The target was an HD domain-containing protein from Bacteroidota, possibly one domain of a longer chain. Its binding site was a surface of helices and loops, rich in basic and aromatic side chains.

Target sequence: MNDLILERAITEVLQPETELEKKLMEDPEFRKGLMWGKPRRGHPEGEVYKHIREVLDNIDQLNTSEEQRQQLRLIAFVHDTFKHIEDRSHPRNWNLHHSKIARRFMENWTDDEVVLDIIEMHDDVYHIWRFFHLYHNVEKGERRKARFLERIGDNLQLYALFFRCDTLTGDKDQRPLKWFEETML

The starting design, a 64-residue minibinder: MKNYDFSKLDLDNEQDFTILAEAYNIYPGGGEPLGSPADIDEETLEQLKEVKPTAVDEQNRDDQ

Predicted complex (target, then binder):
Amino acid sequence: MNDLILERAITEVLQPETELEKKLMEDPEFRKGLMWGKPRRGHPEGEVYKHIREVLDNIDQLNTSEEQRQQLRLIAFVHDTFKHIEDRSHPRNWNLHHSKIARRFMENWTDDEVVLDIIEMHDDVYHIWRFFHLYHNVEKGERRKARFLERIGDNLQLYALFFRCDTLTGDKDQRPLKWFEETML
Amino acid sequence: MKNYDFSKLDLDNEQDFTILAEAYNIYPGGGEPLGSPADIDEETLEQLKEVKPTAVDEQNRDDQ
Repeated sequence: MNDLILERAITEVLQPETELEKKLMEDPEFRKGLMWGKPRRGHPEGEVYKHIREVLDNIDQLNTSEEQRQQLRLIAFVHDTFKHIEDRSHPRNWNLHHSKIARRFMENWTDDEVVLDIIEMHDDVYHIWRFFHLYHNVEKGERRKARFLERIGDNLQLYALFFRCDTLTGDKDQRPLKWFEETML
Repeated sequence: MKNYDFSKLDLDNEQDFTILAEAYNIYPGGGEPLGSPADIDEETLEQLKEVKPTAVDEQNRDDQ
């Protein structure tokens, strides 16, 4: 596909609003990440940029301040955009999980620690849920839950809004969201 | 639900396949079992092949 035509199509879907959002979409590695993905369970929409559009639509349904909306949009743009380069070896190097890569990338673009922390931690609730409900390892589940709550601190409500917007996409499993909203909020 | 050792699950075994598919909600909506591995499309089977080793690595991940 012609790169200019594809760039215009992604821009028409994502409709960036801020100068930061527009500049992110010009980054070559970020653009590669937006294009990654095939239709699959959990992500029938396929590419990351299509998932981001669904998350952005959910964010627009929220009643938030404009500051919170801009934080949530930035998290949405970035949170999954480095899946194309995350470590998939076994055993995995978890420092090269896409959430950590995304955080390190965004440290060059913002000093908003709330945004950076939520990007880095955006998969944590799914991981904790799996320890309790799939692996039945209550000890690790409780330790990870305690650490998550300590680290997220006063930003738990903003995290919860993002997690809801991210989970209400595609055909994702709703069990972790329901559990989170019932037990941690 | 039973504690499963994901490293020992065999994707060619119908029961083990169902355990992995249900655990990661890979079934079509509603979570119904797909029957046997031979009944599942190639893309879903490829997804399940990655799920198993990822689950093992996640269970062994060091707490930070």

However plausible they look, the structures and binding effects described here were all computed, and none was measured.

The first variant combined P28R in the binder's first helix, E50K in its second, and the loop mutations L34D and R61Y. The starting design had no reliable placement on the target, so the original residues had no assignable partners. With these mutations in place, the binder was predicted to underperform the start. It too lacked a settled binding mode, leaving no structural explanation.

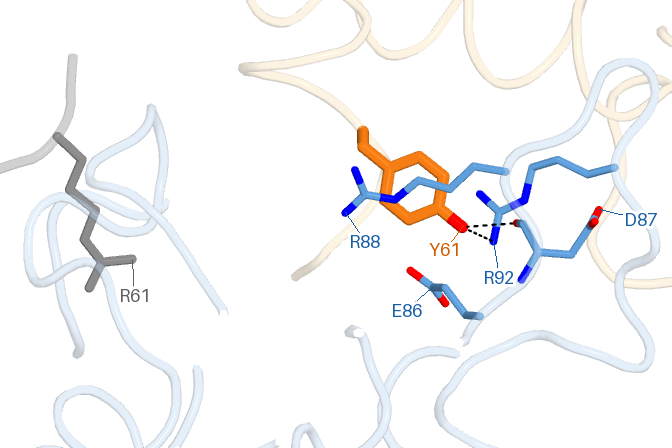
R61Y near target E86, D87, R88 and R92, with the earlier binder superposed on the variant, the old side chain in gray, the new in orange and target residues in blue. Throughout, dashed lines are the polar contacts of just the one model drawn; a bond that most other predictions lack is treated as absent in the text.

P28D, on its own, replaced the first-helix proline with a short acid. The complex was expected to form less readily than with the starting design. Docking remained uncertain, and taking proline out of this helix was evidently not enough in itself.

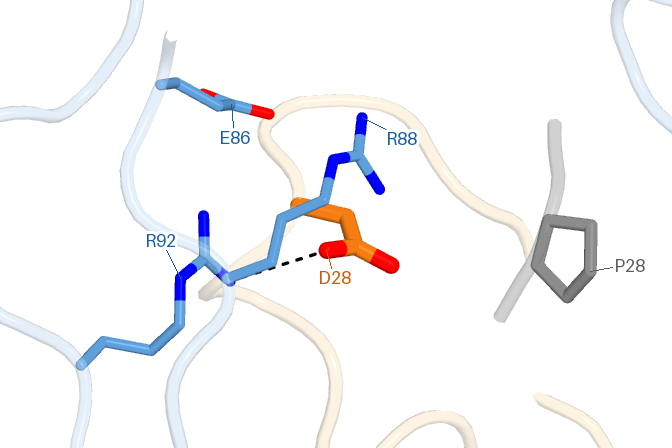
P28D in an overlay of the two binders, beside target E86, R88 and R92.

Another variant joined M1L at the N terminus to P53S, D57H and E58V in the second helix, removing a proline and two acids. In the predictions, this set disfavored binding. Losing negative charge could plausibly hurt against a basic site, but there was no dependable complex in which to check that idea.

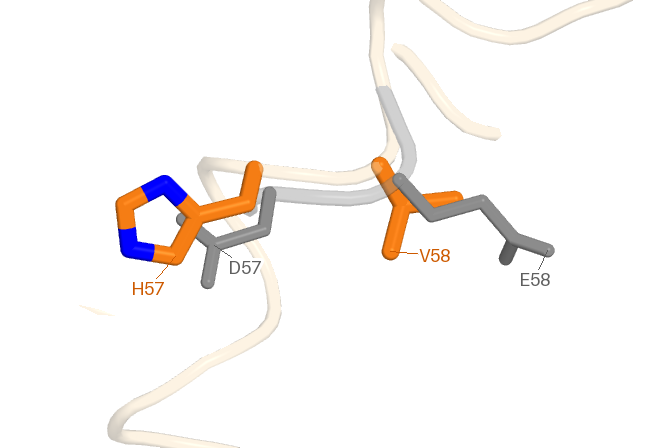
D57H and E58V in an overlay of the two binders, with no target residue near enough to draw.

N25Q and P28Q placed two glutamines in the first helix. Predicted affinity was compromised relative to the start. The binder still found no definite position, and the effects of the two mutations could not be separated.

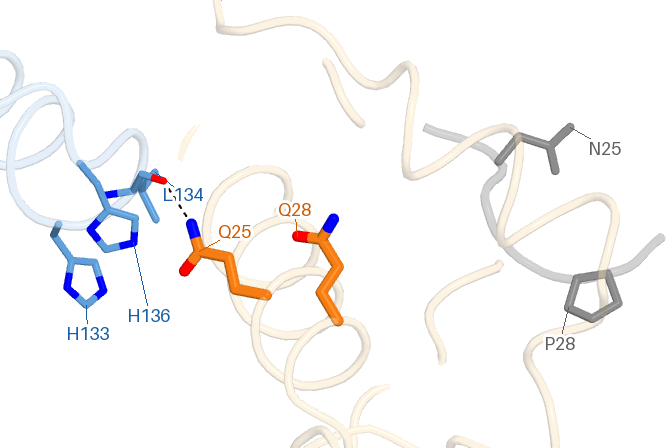
N25Q and P28Q in an overlay of the two binders, near target H133, L134 and H136.

I26D exchanged a branched hydrophobic side chain in the first helix for a charged one. With it in place, the modelled binder appeared to fall short of the start. No trustworthy contacts emerged, though the loss of nonpolar surface and aspartate's modest helix propensity were both possible causes.

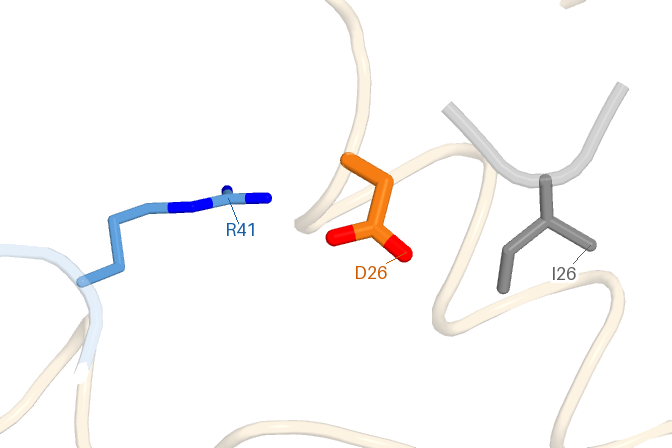
I26D in an overlay of the two binders, near target R41.

E58T swapped a long acid in the second helix for a short, neutral, beta-branched residue. The complex was predicted to form less readily. Its geometry was again unresolved, so contacts offered no explanation, and the starting design remained the current lead.

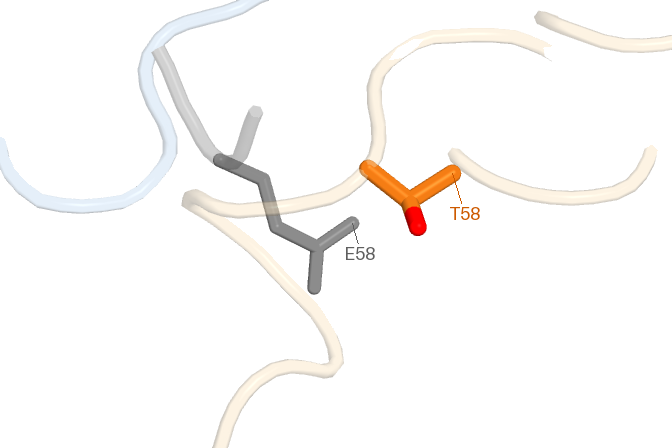
E58T in an overlay of the two binders, with no target residue within drawing range.

P53A and T54E changed adjacent residues of the second helix, neither of which had a defined partner. The pair favored binding in the calculations, and this variant became the current lead. The binder now took up a well-defined position, with A53 resting against target H90 and E54 forming a salt bridge to target R88. Alanine restored the backbone NH that proline lacks and probably regularized the helix, while glutamate suited the arginine-rich loop opposite.

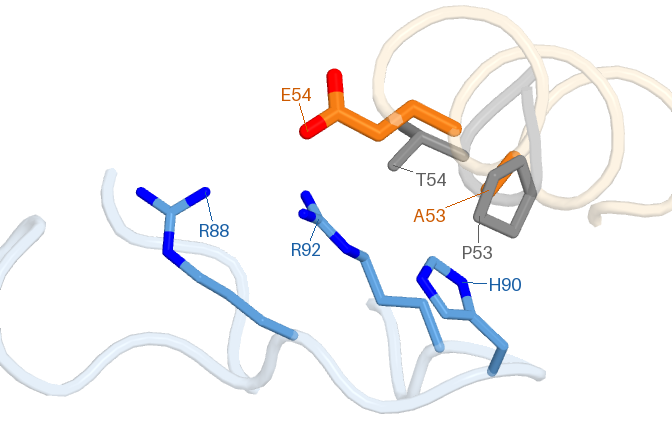
P53A and T54E beside target R88, H90 and R92.

On that background, D57L replaced an aspartate that hydrogen-bonded to target H90 and lay against target H90, P91 and R92. Computed affinity was compromised, and the binder could no longer be placed reliably. Leucine has a similar branched shape but no side-chain hydrogen-bond acceptor, which suggested that this loop of the target needed a polar partner.

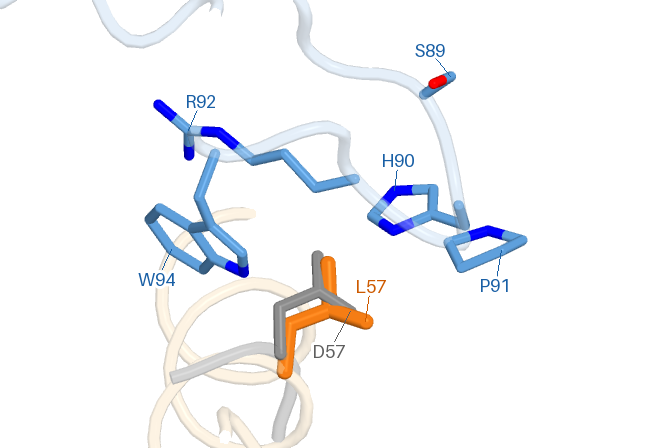
D57L with target S89, H90, P91, R92 and W94.

N3E, N25D, Q47Y and E58A came together. In the current lead, N3 touched target N137, N25 grazed target D173 and R175, and Q47 lay against target R41. E58 sat among target W94, H127, F131 and Y135, with a salt bridge to target R130 and a hydrogen bond to the tyrosine. With these mutations in place, the binder was predicted to underperform the current lead by a wide margin, and its defined placement disappeared. Truncating the well-connected E58 was the most obvious suspect, although the other mutations may have shared the blame.

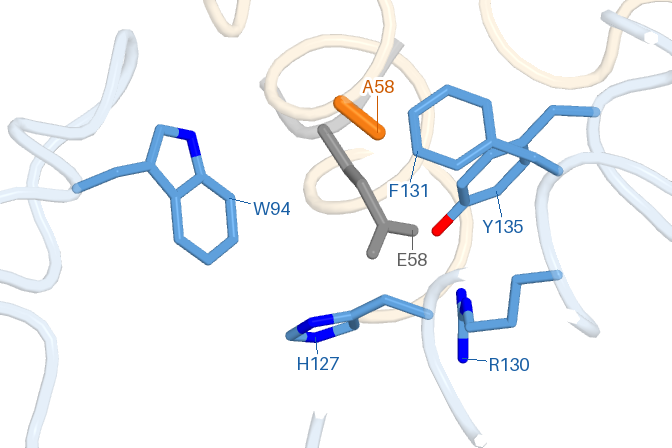
E58A among target W94, H127, R130, F131 and Y135.

A53P restored the original proline where alanine had been touching target H90, while keeping E54. The complex was expected to form less readily, and the binding mode became uncertain again. This reversion isolated position 53: glutamate at 54 could not sustain the arrangement with proline beside it, consistent with a need for an undistorted second helix.

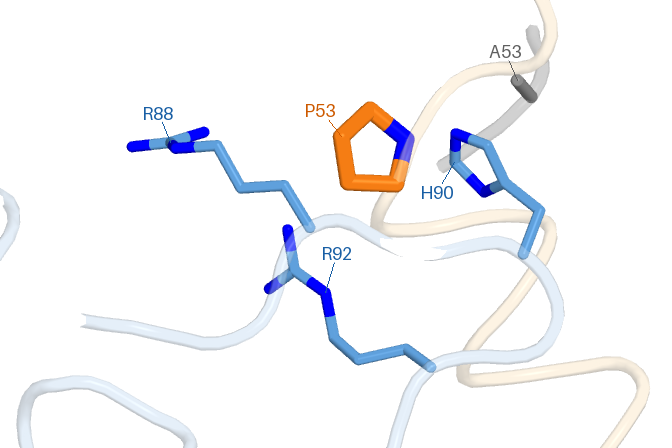
A53P superposed on the earlier complex, near target R88, H90 and R92.

R61Y altered the binder's C-terminal loop. The arginine leaned on target W94 and made a backbone hydrogen bond to target R144, but also sat close to the like charges of target K100 and R144. The mutation disfavored predicted binding and left no convincing docked structure. Relieving repulsion while offering tryptophan an aromatic neighbor looked reasonable chemically, and the contacts did not explain the decline.

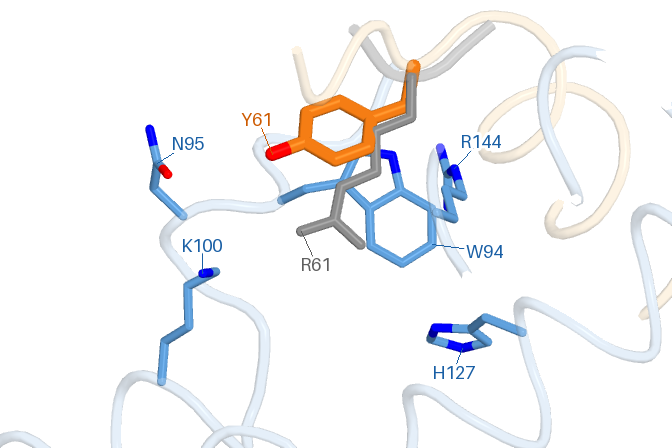
R61Y with target W94, N95, K100, H127 and R144.

P28Q, this time alone, replaced a first-helix proline that made no consistent contact with the target. Predicted affinity was greatly improved, and the mutation joined P53A and T54E in the current lead. Q28 lay against target R41 and formed a main-chain hydrogen bond with the backbone of target G42. Elsewhere, binder Y24 moved from target L134 to R41, and binder M1 and N3 gained contact with target H136. Binder I26 left target R41, and A23 lost its backbone bond to target R175.

Releasing the proline's constraint probably let this region settle differently. Context or side-chain identity seemed to matter too, since P28D, and the combinations containing P28R or P28Q, had all fared worse on the starting background, where P53 was still present.

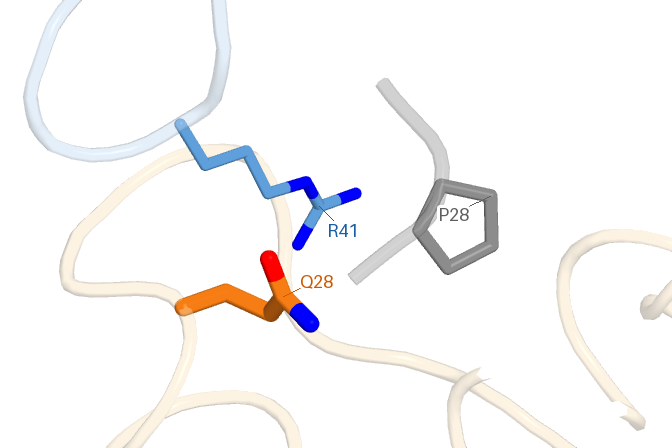
P28Q beside target R41, with the earlier binder superposed on the variant.

G31Q added a side chain to a loop glycine that only brushed target R41 and D171. With it in place, the binder appeared to match the current lead in predicted binding, and the mutation was not kept. Glutamine made only glancing contact with target D171, K172 and D173, while the backbone hydrogen bonds from binder G29 to target D173 and from binder G30 to target R41 disappeared. The loop apparently tolerated some rearrangement, but offered the larger side chain little to hold.

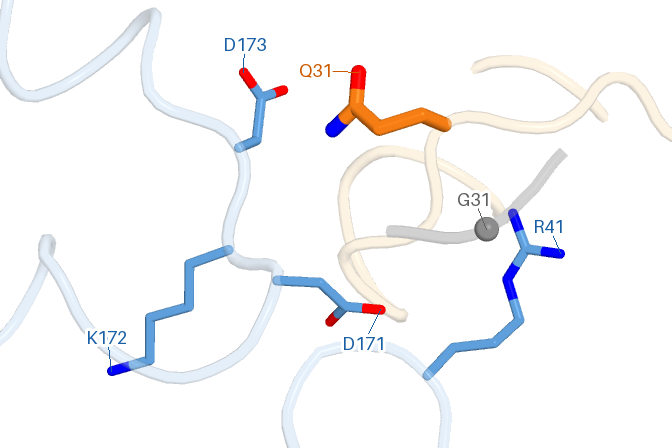
G31Q near target R41, D171, K172 and D173.

The next variant carried N3Q, Y27F, E32P and T44E. Beforehand, N3 touched target H136 and N137, while Y27 lay against target R130 and L134 and hydrogen-bonded to target R130 and Y135. E32 made a backbone hydrogen bond to target R41, and T44 had no stable partner. The complex was predicted to form more readily, and all four mutations were carried forward.

Q3 kept the same neighbors, and F27 retained the ring packing without the hydroxyl's hydrogen bonds. Around target R41, P32 kept the backbone bond and added packing, E44 formed a salt bridge, and binder Y24 gained a hydrogen bond. The backbone of binder G31 also bonded to target D171. Against this, Q28 lost its bond to target G42, G30 its bond to target R41, and E54 its bridge to target R88, leaving it paired with target R92. Fuller engagement of target R41 was a plausible source of the gain, but no mutation was tested separately.

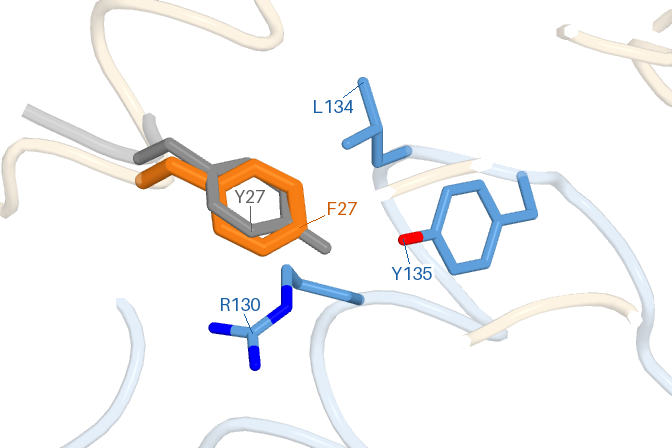
Y27F with target R130, L134 and Y135.

A23R, E54S, D57H and E58L involved both helices. A23 had touched target L134, and E54 had paired with target R92. D57 had hydrogen-bonded to target H90 and the backbone of target R92, while E58 had bridged to target R130 among the aromatic rings. With these mutations in place, the binder was predicted to bind far more weakly than the current lead, and no reliable placement survived. Removing three acids from a helix facing basic residues was the likely cause, though a bulky arginine at 23 may have added to the cost.

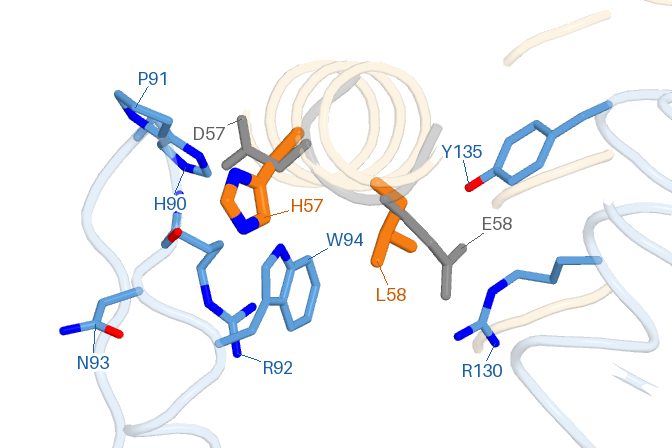
D57H and E58L superposed on the earlier complex, near target H90, P91, R92, W94, R130 and Y135.

Q28R was then paired with R61Y. Q28 had rested on target R41, and R61 still lay against target W94, close to the positive charge of target K100. Together the mutations had a roughly neutral influence on computed binding, and neither was retained. R28 kept the packing and recovered the backbone bond with target G42, while Y61 preserved the contact with target W94 and the backbone bond to target R144. The binder's glycine loop, G29 to G31, traded some hydrogen bonds for others, and binder Y24 lost its bond to target R41. These exchanges may have cancelled out. Whether Q28R offset the earlier cost of R61Y was unclear, because the background had also changed.

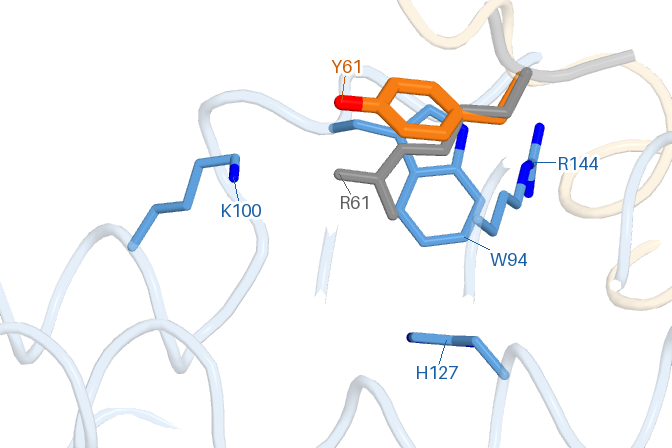
R61Y beside target W94, K100, H127 and R144.

E50H, E54Y, D57K and E58M replaced four acids along the second helix. E50 and D57 had hydrogen-bonded to target H90, while E54 and E58 had formed salt bridges with target R92 and R130, respectively. Predicted affinity was severely compromised, and the binder shifted on the target. H50 still touched target H90 but without the hydrogen bond, Y54 lay against target W94 and Y135, and K57 scarcely reached target K140. M58 contacted target F131 and Y135 and made a backbone bond to target N137. The new packing apparently could not replace the acids' charge pairing and hydrogen bonds, although their individual shares remained unknown.

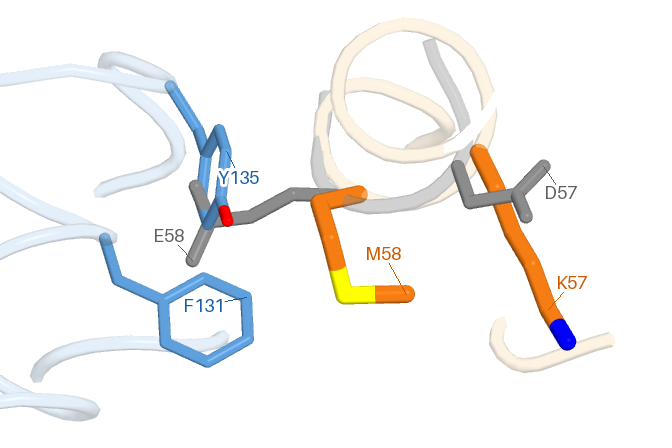
D57K and E58M with target F131 and Y135, the earlier binder superposed on the variant.

The best design overall therefore carried N3Q, Y27F, P28Q, E32P, T44E, P53A and T54E. It was predicted to bind far better than the start, with a confidently modelled interface.

Final sequence: MKQYDFSKLDLDNEQDFTILAEAYNIFQGGGPPLGSPADIDEEELEQLKEVKAEAVDEQNRDDQ

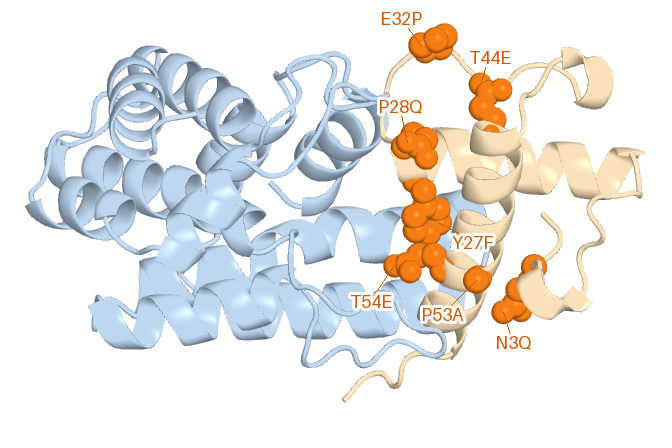
The whole final complex, with the target in pale blue, the binder in pale orange and the side chains that differ from the start as orange spheres.

Taken together, the predictions favored a binder that presented an acidic second helix to this basic site. D57 had the most direct support, as a polar partner for the target loop from H90 to R92. E58 reached target R130 and Y135 through an aromatic cluster, and every variant that replaced it fared worse, though usually with other mutations present. E50 and E54 completed that face, with alanine preferred to proline at 53.

On the first helix, the models favored glutamine over proline at 28 once A53 and E54 were present. They placed nonpolar A23, I26 and F27 against target L134, and the hydroxyl at 27 appeared dispensable. Binder Y24, Q28, P32 and E44 gathered around target R41, while the glycine loop offered its backbone to target D171 and D173. At the edges, binder Y4 and F6 met the target stretch from L134 to H136, E22 paired with target R175, and D63 with target R143 and R144, although these positions were never varied. The predictions argued against proline at 53, aspartate at 26 or 28 (tested only on the start), tyrosine alone at 61 and, above all, stripping the second helix of its acids in favor of neutral or positive side chains.